# Fitting a helical minibinder to an arginine repressor

How do you get a helix to sit on a sheet? Our site, on the arginine repressor from Spirochaetota, mixes greasy strand residues with polar and charged neighbours, and a binder has to accommodate both. Every structure here, and every judgment that binding rises, falls or holds, is computed rather than measured.

Here is the target, possibly one domain of the full protein: MKERLERLKTVKTLIKVHRIDSQETLLQLLSESGYNVTQATLSRDLKYLKVGKVADGHSGYYYTVPSDEERKESERHYIQDFLRGYVAIDWNESVAVVRTFSGHSDSVALAIDNMGLEDVLGTVSGRDNVVFIALKKGSKGEDLAKALKEKIPEFDAE

Here is our starting minibinder: SRARDLAFLNEAKRLLRIARQELADLPNAGLSRETEETTRKRIKIEIIVAENAIEFLEEKIAAQ

Modelled complex:
């Protein structure tokens, strides 16, 4: 745990300090910093840190990482969008139906899509007051409700 | 309420009709092969969502 957190900080620092355009280069820099990890481990670290690629203005790309403040701000906006529109949820084994206030279905659907909920296959927003959510195989609506409660303490499935 | 569930059912049916029409029109949309296949996958997910919603809502309404 502590070693992983220190490695993640090092990955962030390397990406901020260097223009890194491949995992191979990043692995080499990590090795020089004292961390010898597999490419699979690095790939999981990059996913956890939400590392992206940005164009360098010519013909290549380099890695970038959102700041902790940017990540928390984005998540807060999606949670606020969900709460502003949310009225009720109901479900079975394959689908959840979210009722929203009029005009909020698109913003609520977008929020659900961007909360990283593993139980969600996809959403479709109705005219202006309903979101239909397909659940992944093996997921249940109660799993979705639990995941929403974990991300949004104010959430009430009633 | 029954009225609310009926409204959601009608919306799911509308979305299914739209998605099925989009799927039927897709070969004639003038898209590249790659874009057409990506669009086909999206539309098929929309159909799955709508079909599952219809089935759920019909069962819920019938139990009322």
């Amino acid at each position: 745990m502590k070693e992983r957190l220190e490695r993640l900080k090092t990955v962030k620092t390397l990406i901020k300090v260097h223009r890194i355009d491949s995992q191979e280069t990043l692995l080499q820099l990590l090795s020089e910093s004292g961390y010898n990890v597999t490419q699979a481990t690095l790939s999981r670290d990059l996913k956890y840190l939400k590392v992206g690629k940005v164009a360098d203005g010519h013909s290549g790309y380099y890695y970038t990482v959102p700041s902790d403040e940017e990540r928390k701000e984005s998540e807060r906006h999606y949670i606020q969008d969900f709460l502003r529109g949310y009225v009720a949820i109901d479900w079975n084994e394959s689908v959840a139906v979210v009722r929203t206030f009029s005009g909020h279905s698109d913003s609520v659907a977008l929020a659900i899509d961007n909360m990283g909920l593993e139980d969600v296959l996809g959403t479709v927003s109705g005219r202006d007051n309903v979101v239909f959510i397909a659940l992944k195989k093996g997921s249940k609506g109660e799993d979705l409700a639990k995941a929403l409660k974990e991300k949004i303490p104010e959430f009430d499935a009633e | 309420s029954r009225a609310r569930d009926l409204a959601f059912l009608n919306e799911a049916k509308r979305l299914l009709r739209i998605a099925r029409q989009e799927l039927a029109d897709l070969p004639n949309a003038g898209l590249s092969r790659e874009t057409e296949e990506t669009t086909r996958k999206r539309i098929k997910i929309e159909i799955i969502v709508a079909e599952n919603a219809i089935e759920f809502l019909e069962e819920k309404i019938a139990a009322q």

Each trial mutates the best design so far, which we call the template. At the outset, the binder cannot be placed reliably on the target.

## Trial 1: F56→R

If you make F56→R in this binder, predicted binding goes down. An aromatic ring on helix 2 becomes a flexible, positively charged side chain. Neither version has a dependable pose, so contacts cannot tell us why it loses. We keep F56.

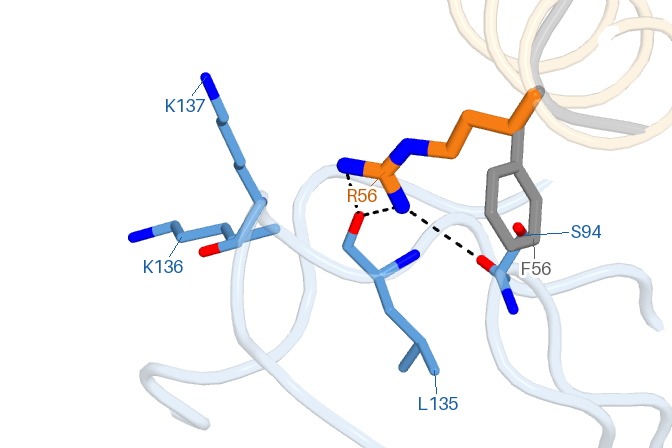
F56→R is shown near target S94, L135, K136 and K137, with the old side chain gray, the new one orange and target residues blue. The close-ups each come from a single predicted structure, whose polar contacts are dashed; the text goes by what most predictions agree on, which may be fewer bonds.

## Trial 2: R4→F and A12→E

Together, R4→F and A12→E seem to hurt predicted binding. Helix 1 trades a positive charge for a ring, and a methyl group for an acid. With the placement still uncertain, we cannot blame either one, and the template stands.

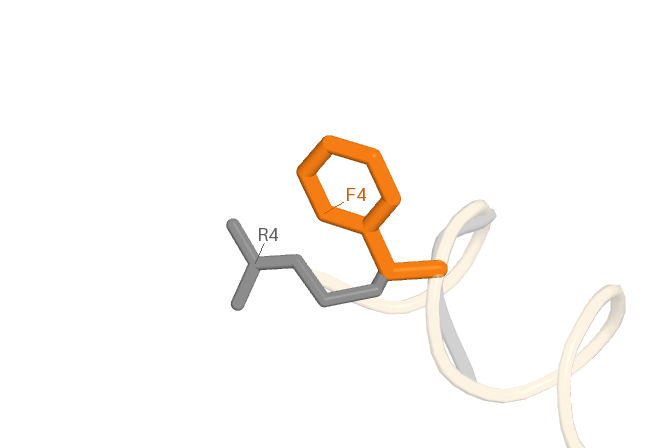
Here is R4→F, with no target residue near enough to draw.

## Trial 3: F56→N

The verdict on F56→N is reduced predicted binding. Again there are no trustworthy contacts. Still, both a charged and a neutral polar replacement have lost, which suggests that this position prefers a hydrophobic side chain.

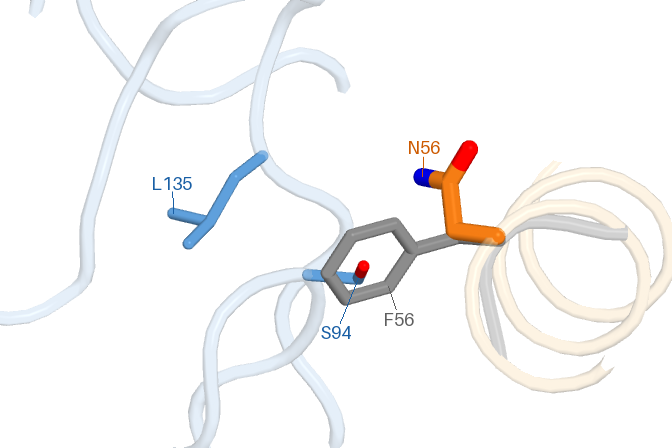
F56→N is shown with target S94 and L135.

## Trial 4: R14→E and V49→Y

R14→E with V49→Y: a worse binder, by prediction. One mutation reverses a charge on helix 1, and the other adds a bulky ring to helix 2. No clear pose emerges to explain the loss, and we keep neither.

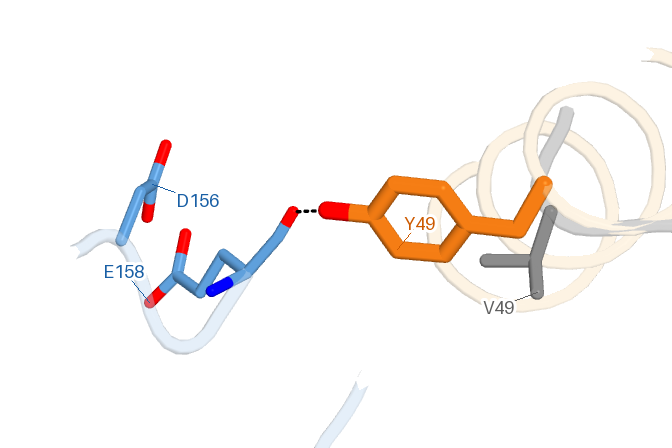
V49→Y is shown with target D156 and E158.

## Trial 5: F8→L

Now we evaluate F8→L, and the result is predicted to bind more tightly than the template. The binder takes a well-defined position, with L8 on helix 1 resting against target V130, one aliphatic side chain on another. We have no reliable contacts for the old ring, so leucine's advantage is hard to explain. This becomes the template.

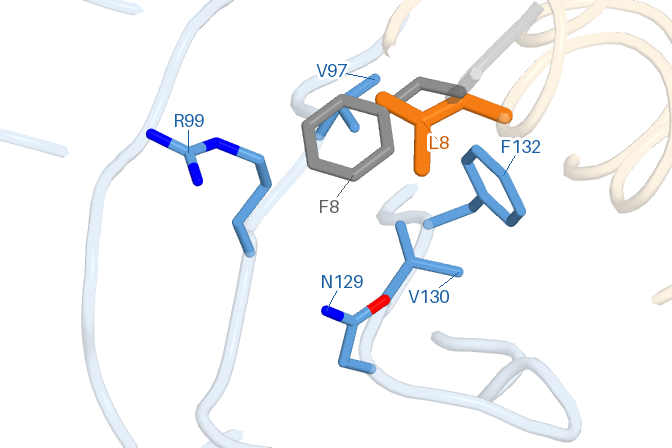
F8→L appears among target V97, R99, N129, V130 and F132.

## Trial 6: L8→W and L15→N

Make L8→W and L15→N, and predicted binding drops sharply. These helix 1 leucines lie on hydrophobic target residues, L8 on V130 and L15 on V124 and F132. The variant loses its defined pose. Tryptophan may be too large, or asparagine too polar. Both leucines stay.

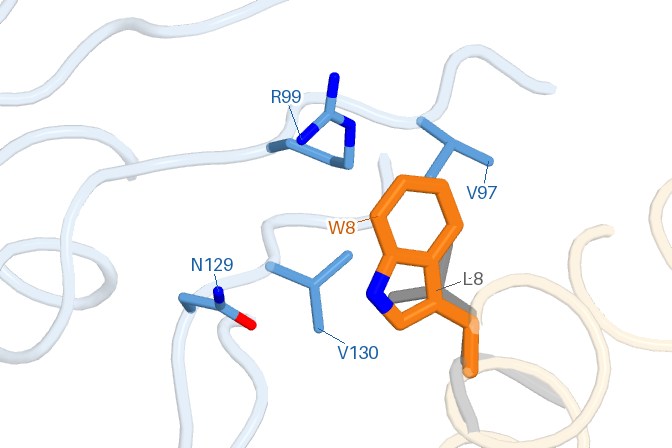
L8→W is shown with target V97, R99, N129 and V130.

## Trial 7: R14→E and N52→L

R14→E and N52→L appear to hurt modelled binding. Binder R14 lies against target R127 despite their like charges, while E14 finds no lasting partner. On helix 2, N52 touches target S94 and V95 and hydrogen-bonds to the S94 backbone. Leucine's side chain cannot make that bond and keeps only the S94 packing. Elsewhere, binder V49 gains target T123, and binder F56 loses target D90. We discard the pair.

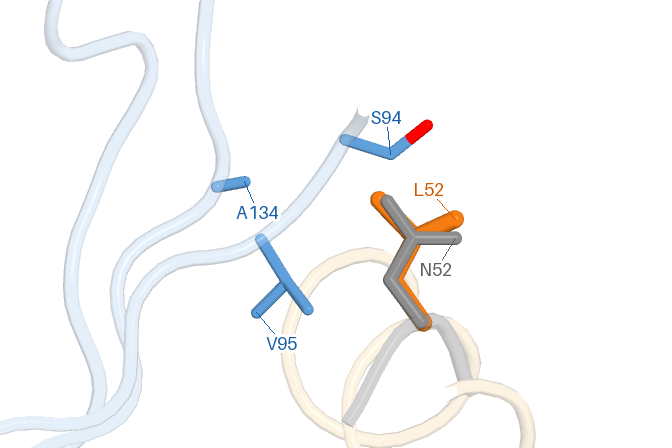
N52→L is shown with target S94, V95 and A134.

## Trial 8: L6→I

The computed verdict on L6→I is essentially unchanged binding. Neither isomer makes a persistent target contact from this helix 1 position, which probably explains the indifference. The template keeps L6.

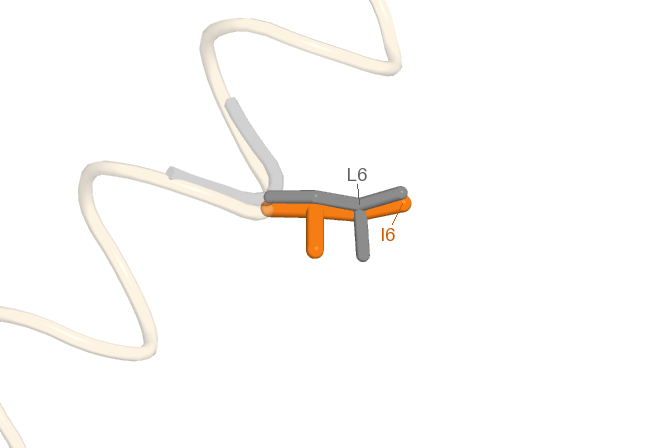
Here is L6→I, with no target residue within drawing range.

## Trial 9: R14→K and L15→H

R14→K with L15→H: a far worse binder, as modelled. Lysine preserves the charge that sits beside target R127, but histidine puts a polar ring where leucine covers target V124 and F132. The pose becomes uncertain. Losing that hydrophobic cover is a plausible cause, though the pair cannot prove it. Neither mutation is kept.

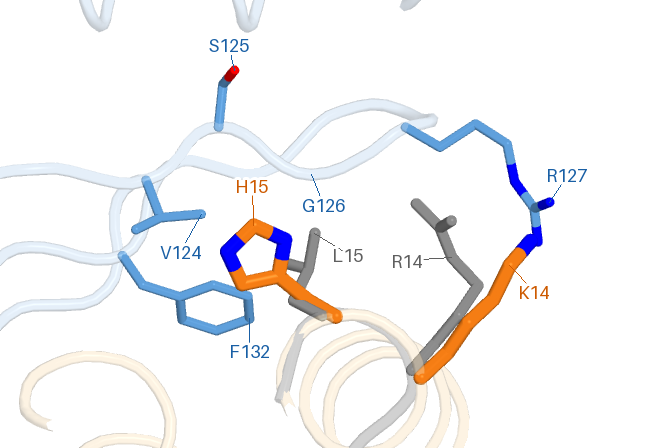
R14→K and L15→H appear with target V124, S125, G126, R127 and F132.

## Trial 10: R14→D and L57→F

Here we evaluate R14→D with L57→F, and the predicted grip is looser than the template's. Locally, both look attractive. D14 replaces a like-charge contact with a salt bridge to target R127. On helix 2, F57 rests on target V97 and F132, where leucine only grazes F132. But binder A12 loses target F132, and binder V49 loses target I133. Perhaps the local gains disturb the wider fit. The template stands.

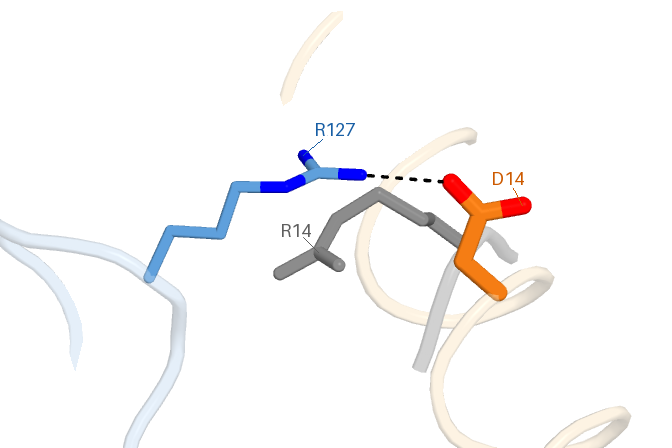
R14→D is shown beside target R127.

## Trial 11: L15→I and N52→D

If you make L15→I and N52→D, computed binding falls, and the pose is no longer dependable. Isoleucine branches closer to the backbone, which may spoil the fit on target V124 and F132. Aspartate lacks the amide donor that N52 can offer the target's S94 backbone. Either could matter, and we carry neither forward.

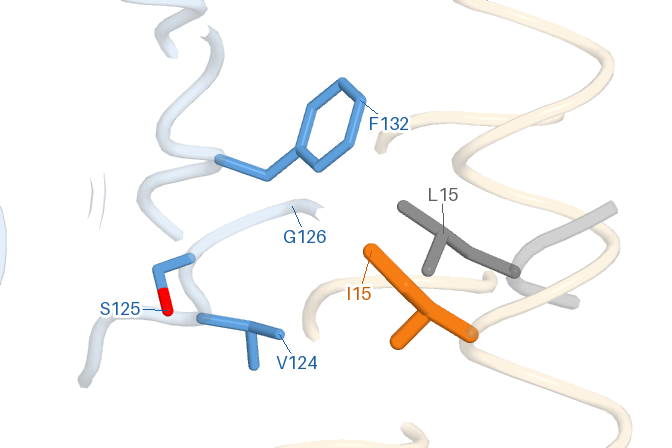
L15→I is shown with target V124, S125, G126 and F132.

## Trial 12: A19→K

A19→K seems to help predicted binding. Alanine at this helix 1 position makes no regular target contact, and the longer lysine just brushes target V124. Meanwhile, binder N52 loses its hydrogen bond to the target's S94 backbone. These contacts do not explain the gain, but K19 joins the template.

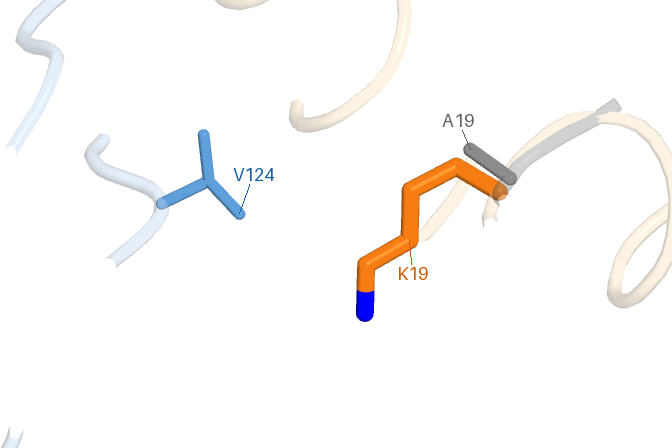
A19→K is shown beside target V124.

## Trial 13: A12→I and L15→S

The verdict on A12→I with L15→S is greatly reduced predicted binding. In the template, both residues touch target F132, and L15 also covers target V124 and G126. The variant cannot be placed reliably. Isoleucine may crowd the ring, while small, polar serine may leave the patch bare. We keep A12 and L15.

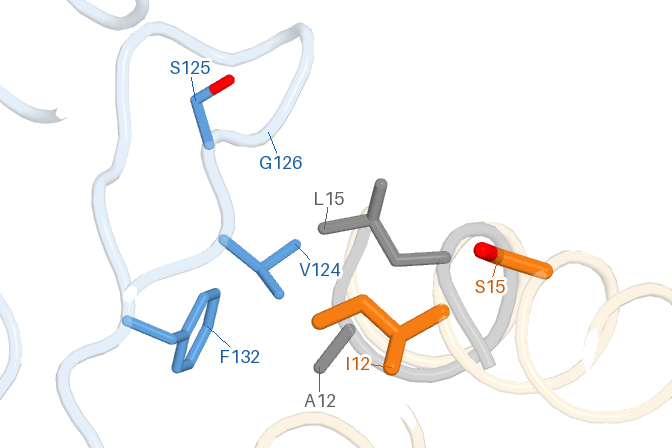
A12→I and L15→S appear with target V124, S125, G126 and F132.

## Trial 14: L8→F and K41→E

L8→F with K41→E: a far better binder by prediction, and our new template. L8 touches target R99 and V130, and the broader ring adds V97 and F132. Binder V49 gains target G122, and binder N52 recovers its bond to the S94 backbone. Position 41, on helix 2, has no stable target contact before or after.

It is tempting to credit the ring, but remember that leucine beats phenylalanine in trial 5. Now K19 and E41 are present, so the ring's value may depend on its background, or E41 may help indirectly.

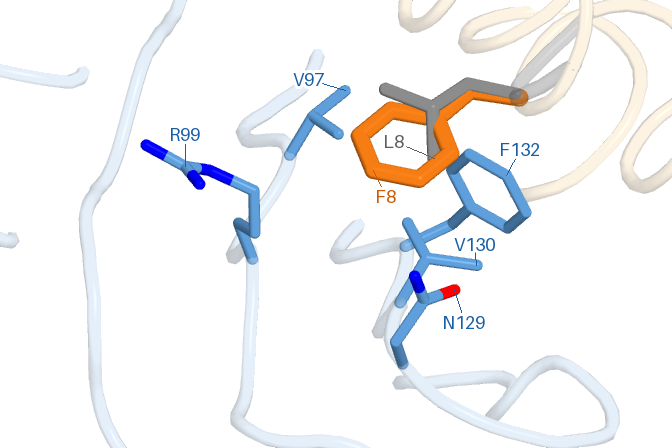
L8→F appears among target V97, R99, N129, V130 and F132.

## Trial 15: R14→Q and I48→Y

We evaluate R14→Q with I48→Y, and the result is predicted to bind far more loosely than the template. Q14 exchanges the like-charge contact with target R127 for a hydrogen bond. On helix 2, Y48 presses on target L121 and A134, which isoleucine only skims, and binder E11 gains target F132.

However, binder V49 loses target G122 and T123, and binder N52 bonds to S94 without holding its backbone. The tyrosine may displace helix 2, though its effect is not isolated. We drop both.

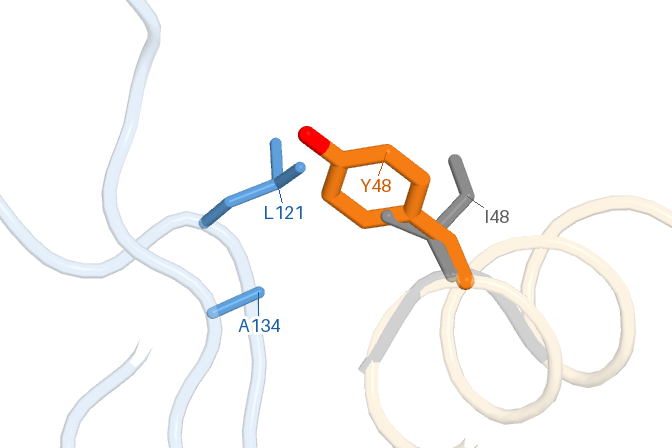
I48→Y is shown with target L121 and A134.

## Trial 16: V49→A and N52→H

Make V49→A and N52→H, and predicted binding goes up. Valine touches target G122 through V124 and F132 through A134, whereas alanine retains only F132 and A134. H52 stays against target S94 and V95, without the backbone hydrogen bond. Binder I45 gains target G122, while binder F8 loses target F132. A smaller residue may let helix 2 settle differently, but the contacts alone do not explain the improvement. We keep both.

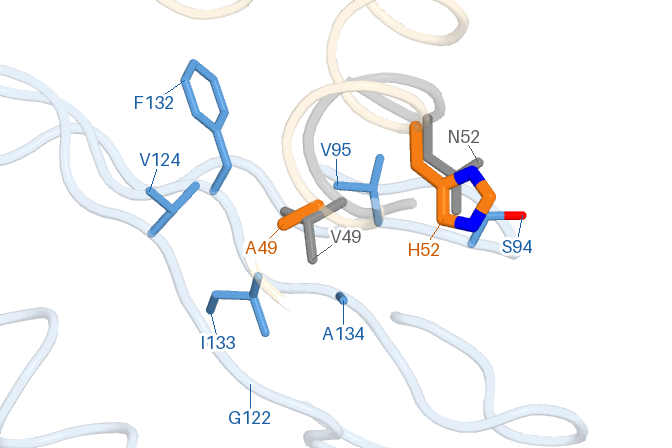
V49→A and N52→H appear with target S94, V95, G122, V124, F132, I133 and A134.

## The design with A19→K, K41→E, V49→A and N52→H

This is our best design overall, with position 8 back at phenylalanine. It has a well-defined modelled interface and is predicted to bind far better than the start.

Here is its sequence: SRARDLAFLNEAKRLLRIKRQELADLPNAGLSRETEETTRERIKIEIIAAEHAIEFLEEKIAAQ

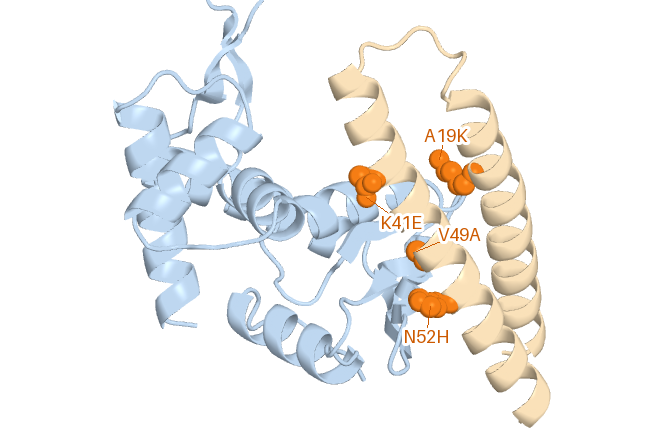
The whole complex shows the target in pale blue, the binder in pale orange, and side chains that differ from the start as orange spheres.

## What this target wants

The predictions favor a hydrophobic centre around target F132, met by small alanines at binder positions 12, 49 and 53. Larger nonpolar side chains surround them: L15 on target V124 and F132, I45 on L121 and G122, and F56 on the patch around W91, V95 and V97. Position 8 covers target V130 with leucine or, in the best background, phenylalanine.

At the rim, they favor polar partners. Binder E11 forms a salt bridge with target R127 and a hydrogen bond to its backbone, K60 pairs with target D90, and H52 rests on target S94 and V95. The roles of E11, I45, A53 and K60 come from the modelled structure alone. K19 and E41 are worth keeping, though contacts do not explain their part.

The predictions discourage polar replacements for F56. They also disfavor replacing L15 or R14, or enlarging positions 12, 48 and 49, although that evidence comes entirely from paired mutations. And do not judge a mutation by the contacts it adds: here, a variant can gain a salt bridge and extra packing and still be predicted to bind less well.